A binder for this site on bacterial ribosome-binding factor A had to grip a surface rich in charge and poor in hydrophobic side chains. Arginines and aspartates were interspersed across helix, strand and loop, so the problem was to match charges locally while finding enough nonpolar surface to pack against. All structures here were computed rather than measured, and every effect on binding was likewise a judgement drawn from a model's assessment of the interface.

The target sequence was: MKGRGDRPTRVGERIREEVSLILQNRVKDPGLGGVTVTDVTMTVDLKIARVHYSVLGGDEERIAARDALGRSRGYIRRELGRVLQMRYSPDVTFHYDTAFERGARIDRLLREATEGPPREE

The starting design, a minibinder of 71 residues, was: PPPDEGLEFESDEDAATYYLSRMIDLLDAAIAKGISEEKYQALVAIQEEVIANPEGAREKFRLFRAIVNAQ

Backbone model:
Amino acid sequence: MKGRGDRPTRVGERIREEVSLILQNRVKDPGLGGVTVTDVTMTVDLKIARVHYSVLGGDEERIAARDALGRSRGYIRRELGRVLQMRYSPDVTFHYDTAFERGARIDRLLREATEGPPREE
Amino acid sequence: PPPDEGLEFESDEDAATYYLSRMIDLLDAAIAKGISEEKYQALVAIQEEVIANPEGAREKFRLFRAIVNAQ
Repeated sequence: MKGRGDRPTRVGERIREEVSLILQNRVKDPGLGGVTVTDVTMTVDLKIARVHYSVLGGDEERIAARDALGRSRGYIRRELGRVLQMRYSPDVTFHYDTAFERGARIDRLLREATEGPPREE
Repeated sequence: PPPDEGLEFESDEDAATYYLSRMIDLLDAAIAKGISEEKYQALVAIQEEVIANPEGAREKFRLFRAIVNAQ
């Protein structure tokens, strides 16, 4: 029982970096301008990449980003397959990072790093 | 996308992979046509159920498709 997340965690971190770059540099949809990838988790069999994201703005921006990610998913998966040397490109699903989930993640990161001031950069 | 032929699969995981791919494509199409937040969340919940429990992926796909087609 190797549940400490060696391979899925490493693959997830790699995908987080690559999807972030694809969104910054290769996708032209204006609805994605305020999107930040916050985490990627992989299923244990590495077939599904669950991409969590946050969106700057309110509900209108959130829905626009949801829709833009849906329109771009096939392209993002194809580009991801090009940069990964896996035998099977994972399917990509997108999950909006709620305010509660985002806050909890930020709080954990602050505790793990230091007890310094809040990081609102 | 592959046709919905009622294929037999060697494992529940293989079936789940097949039907998840179908669900992902259907959700993309529904988003492009305009989808309500409630319908979107219901569809995502079904995807998560299949990811968590590969058994019954075909029945979950049938439900998924029915929700996509509902007005």

On the binder's first helix, Asp25 and Asp28 formed salt bridges with target Arg73, Ile24 lay against Arg73, Asp91 and Thr93, and Ile31 rested on Asp67. The backbone of binder Ile35, in the following loop, was hydrogen-bonded to target Arg66. On the second helix, Glu37 paired with target Arg62 and Arg66, Tyr40 leaned on Arg66, and Glu48 engaged Arg50 and His95. Each candidate was built on, and compared with, the best design so far, called the template.

The first candidate combined D28G with I31E and was less likely to bind, by the model. It could not be placed confidently on the target. Glycine removed a side chain that had paired with target Arg73, while glutamate put a negative charge where isoleucine had met target Asp67. Either could have been responsible.

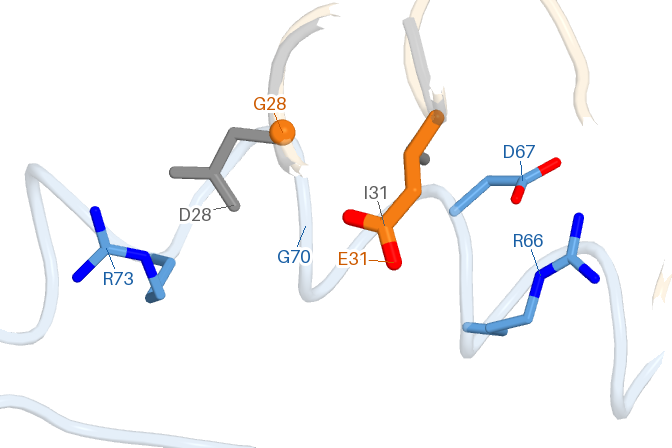
D28G and I31E are laid onto the earlier pose near target Asp67 and Arg73, with old side chains gray, new ones orange and target residues blue. These views use one predicted model apiece and draw its polar contacts as dashes; only those that persist from model to model count as bonds in the text.

Predicted binding was also weaker with I31R and Y40R together. Binder Ile31 and Tyr40 had supplied packing against target Asp67 and Arg66, and no reliable pose emerged without them. An arginine at position 40 might have repelled Arg66, although the two edits were not separated.

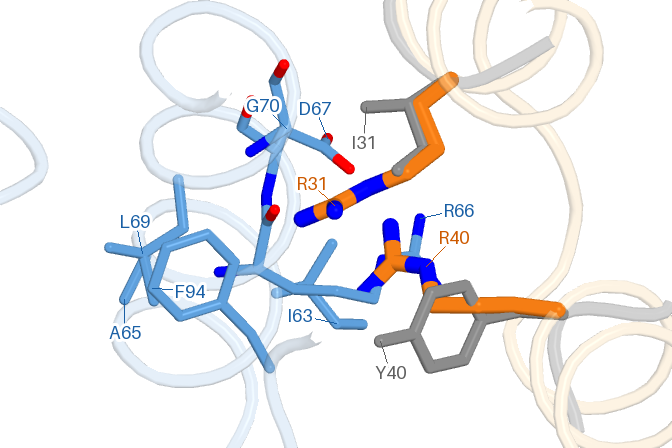
I31R and Y40R are overlaid on the earlier pose beside target Ile63, Arg66 and Asp67.

The single edit I51T was predicted to be harmful. Binder Ile51 had no steady partner in the starting design, so lost contacts did not explain why the pose became uncertain. The smaller, more polar threonine may have supported the second helix less well.

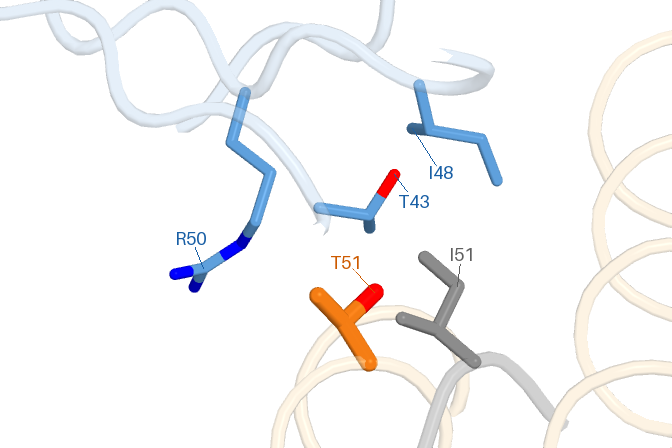
I51T is shown with target Thr43, Ile48 and Arg50.

Q47M, one turn earlier on that helix, was expected to reduce affinity. Binder Gln47 had made no lasting contact with the target, and the methionine variant had no dependable pose, leaving the cause unclear.

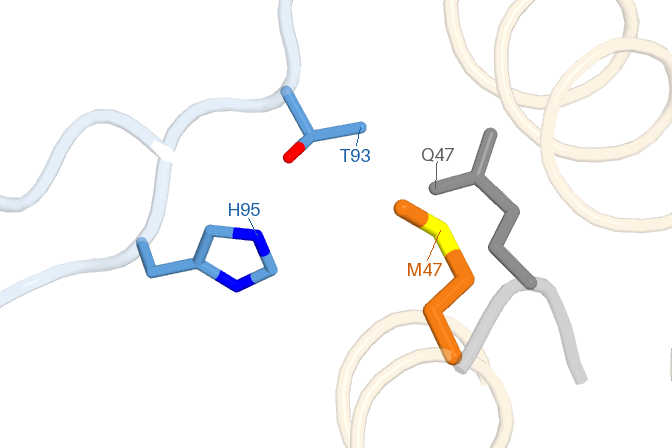
Q47M is shown near target Thr93 and His95.

A candidate carrying T17I and D28P was less likely to bind, by the model, and its placement was uncertain. Binder Thr17 had only grazed target Lys47, whereas Asp28 had both packed and paired with Arg73. Proline removed that charge and probably distorted the first helix, though T17I may also have contributed. The starting design remained the template.

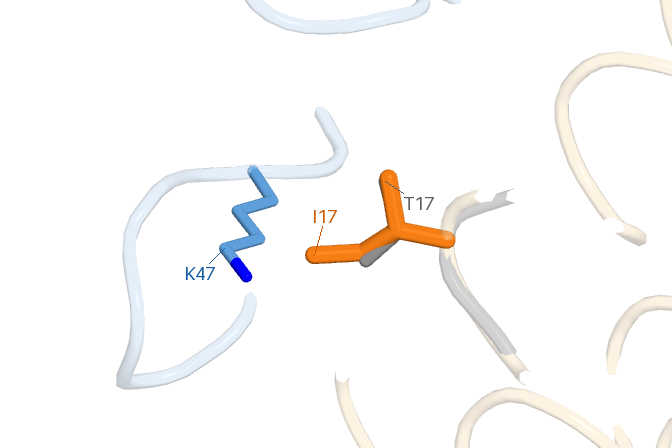
T17I is laid onto the earlier pose next to target Lys47.

E13Q was predicted to improve binding. Binder Glu13 had lacked a steady contact, but Gln13 settled against the target loop at Val44 and Asp45, plausibly because a neutral amide could approach an aspartate that would repel a carboxylate. The pose also shifted: binder Glu38 gained a salt bridge to target Arg108, and binder Glu48 packed against His95. This candidate became the template.

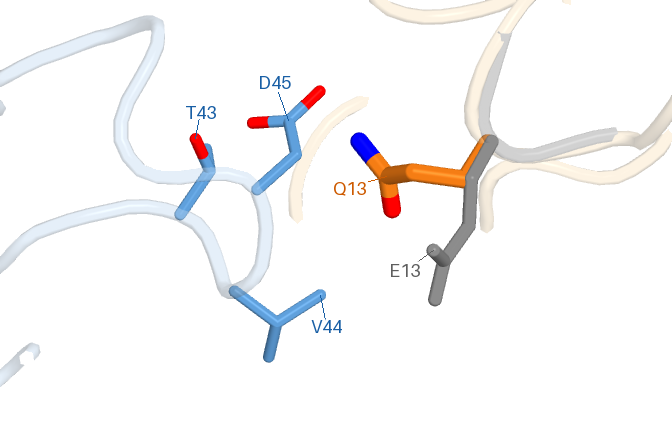
E13Q is shown with target Thr43, Val44 and Asp45, the old binder laid onto the new pose.

With E38R, predicted binding was far weaker. The edit reversed the charge of the binder residue paired with target Arg108, presumably turning attraction into repulsion, and the model no longer settled on a pose.

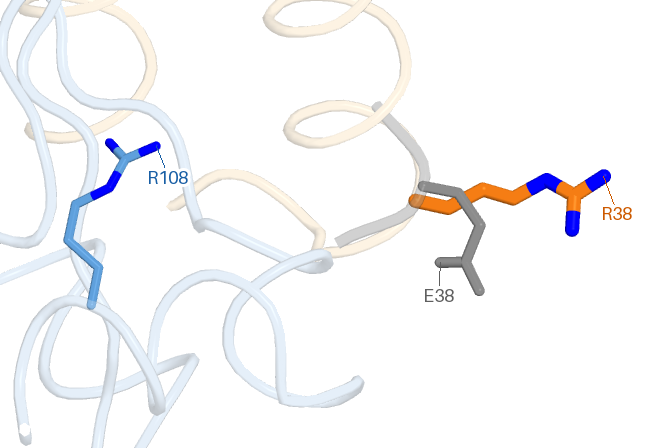
E38R is shown beside target Arg108.

E38A, at the same position, was expected to reduce affinity sharply, and it too left the pose unresolved. Since alanine carried no charge, repulsion alone could not account for both results. The acid itself seemed to matter in this template, perhaps through its bridge to target Arg108, and Glu38 was retained.

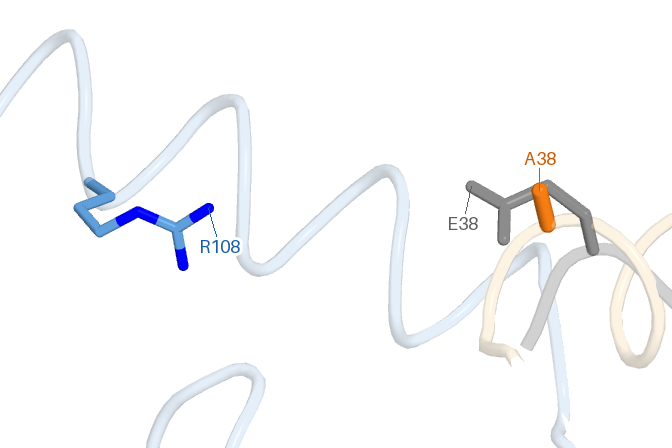
E38A is shown beside target Arg108.

The edit S36E was predicted to be harmless but offered no clear gain. Serine and glutamate alike only brushed target Arg66 from the binder's loop, so the added charge apparently found no firm partner. The template was unchanged.

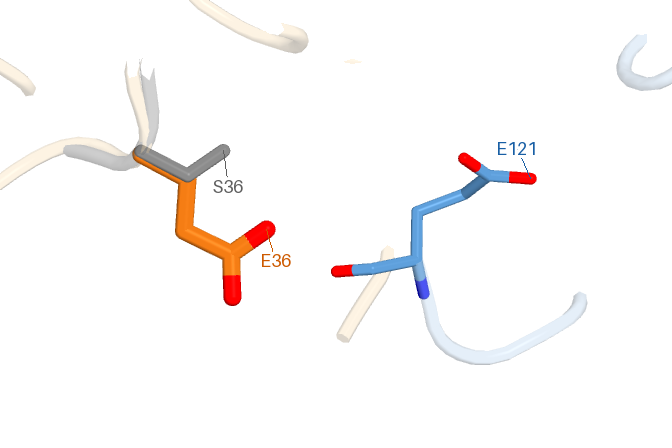
S36E is shown with target Glu121, the old binder laid onto the new pose.

Together, S21K and I51L were expected to enhance affinity. Binder Ser21 had been hydrogen-bonded to target Asp91, and Lys21 formed a salt bridge there instead, despite approaching the like charge of target Arg77. Binder Leu51 lay against target Arg50, as Ile51 had in the template. The new ion pair or leucine's greater preference for helices could have helped, but neither edit was isolated. Binder Glu38 lost its bridge to Arg108, suggesting that this contact was dispensable in the new setting. Both edits were carried forward.

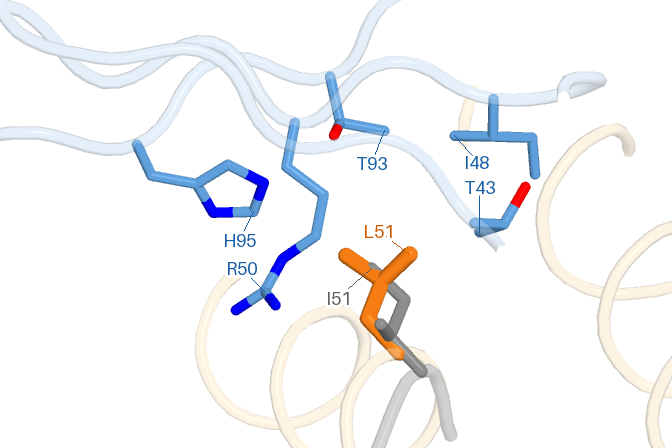
I51L is shown among target Ile48, Arg50, Thr93 and His95.

V44M was predicted to be helpful and entered the template. Binder Val44 had scarcely reached target His95, whereas Met44 packed against it. The longer, flexible side chain probably closed a gap between the second helix and the histidine ring.

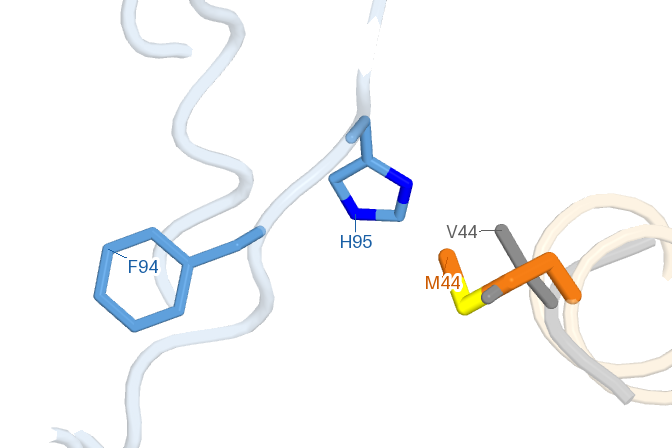
V44M is shown with target Phe94 and His95.

V50P made the design far less likely to bind, by the model. Neither residue at binder position 50 contacted the target steadily, which pointed to an indirect effect. Proline, lacking a backbone amide hydrogen, may have disrupted the helix that presented Met44, Glu48 and Leu51.

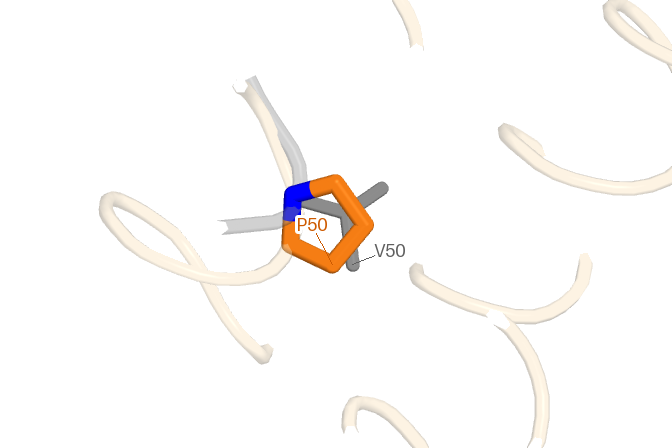
V50P is shown with the old binder laid onto the new pose and no target residue close enough to draw.

The conservative edit I31V was predicted to impair binding. Valine still rested on target Asp67, so the partner was unchanged, but a side chain shorter by one carbon may have fitted less snugly. Binder Ile31 was kept.

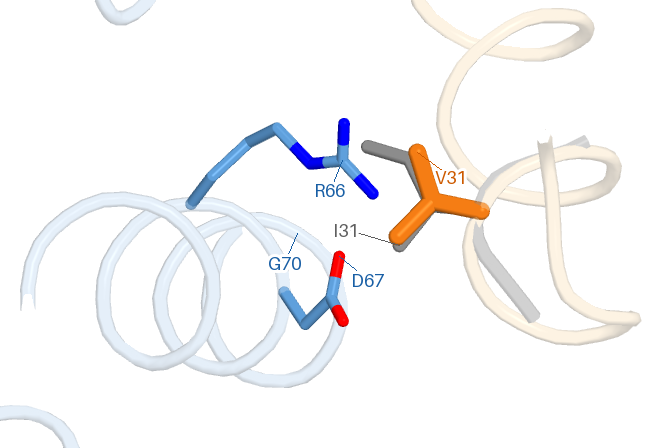
I31V is shown against target Arg66, Asp67 and Gly70.

Q13E and K21S, which restored two starting residues, gave weaker predicted binding. Binder position 13 lost its packing against target Val44 and Asp45, and position 21 went from packing and a salt bridge with Asp91 to a marginal touch. Binder Asp14 no longer sat close to the like charge of target Asp45, but any relief was evidently insufficient.

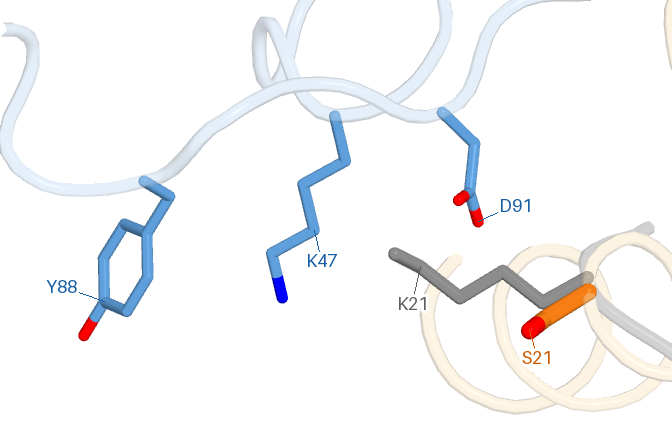
K21S is shown with target Lys47, Tyr88 and Asp91.

Q13E alone was also predicted to be harmful. Contact with target Val44 and Asp45 again disappeared, supporting the inference that this loop preferred an amide to an acid. Because this edit sufficed for a loss, the preceding pair established no separate role for binder Lys21. The template kept both Gln13 and Lys21.

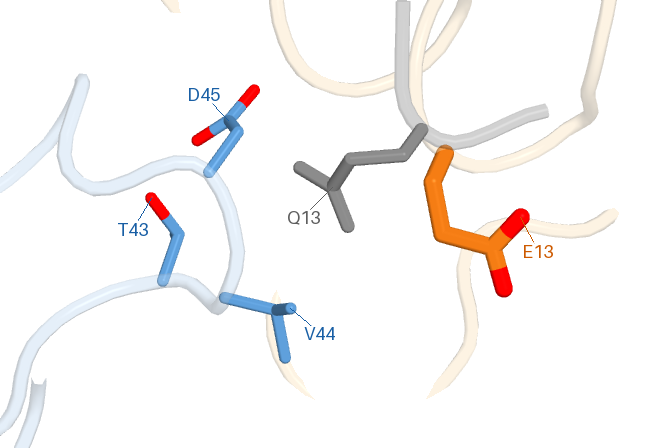
Q13E is shown beside target Thr43, Val44 and Asp45.

With A52D, predicted binding was stronger. Binder Ala52 had no consistent partner, while Asp52 formed a salt bridge with target Arg50. The acid probably complemented neighbouring Leu51, so that one residue packed against the arginine and the other met its charge. The edit was carried forward.

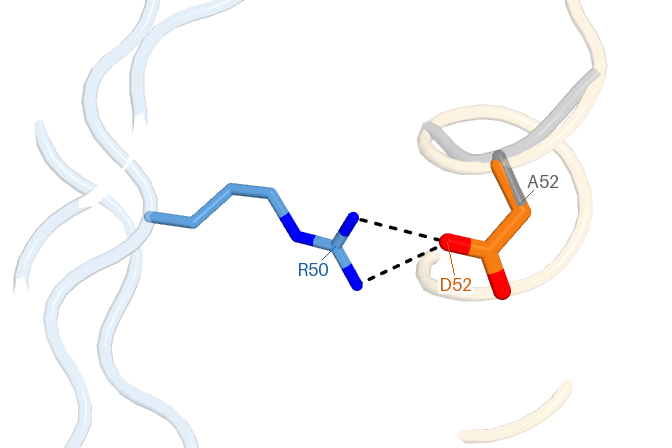
A52D is shown with target Arg50.

This candidate was the best overall. It carried E13Q, S21K, V44M, I51L and A52D, and its predicted binding was far stronger than that of the starting design, with a confidently modelled interface.

Its sequence was: PPPDEGLEFESDQDAATYYLKRMIDLLDAAIAKGISEEKYQALMAIQEEVLDNPEGAREKFRLFRAIVNAQ

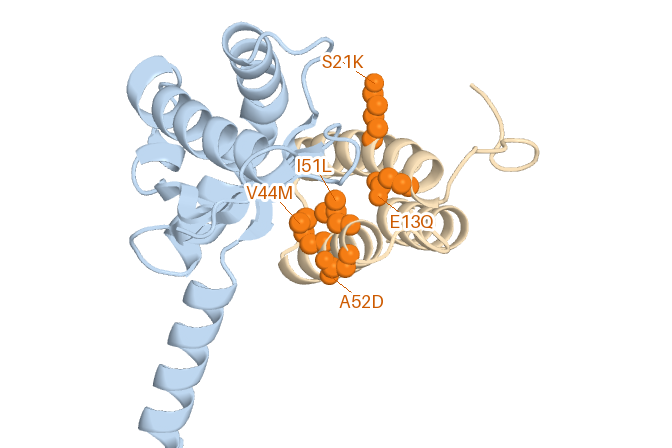
The whole final complex is shown with the target pale blue, the binder pale orange and side chains that differ from the start as orange spheres.

Overall, the predictions favored a binder that met the target's arginines with acids: Asp25 and Asp28 for Arg73, Glu37 for Arg62 and Arg66, and Asp52 for Arg50. Substantial hydrophobic or aromatic side chains supplied packing, with binder Leu20 on target Ile48, Ile24 on Arg73 and Thr93, Ile31 on Asp67, Tyr40 on Arg66, Met44 on His95 and Leu51 on Arg50. Hydrogen bonds joined binder Glu48 to His95 and the Ile35 backbone to Arg66, while the target loop around Asp45 suited the neutral, polar Gln13 and Thr17. Single edits supported Gln13, Ile31, Met44 and Asp52 most directly. The case for Lys21 was weaker, as its salt bridge was not among the final contacts.

The predictions disfavored an acid at binder position 13, a shorter side chain at 31, threonine at 51, methionine at 47 and the replacement of Glu38 while it paired with target Arg108. They also went against candidates that put proline or glycine into the interface helices, including a proline at a position with no steady target contact.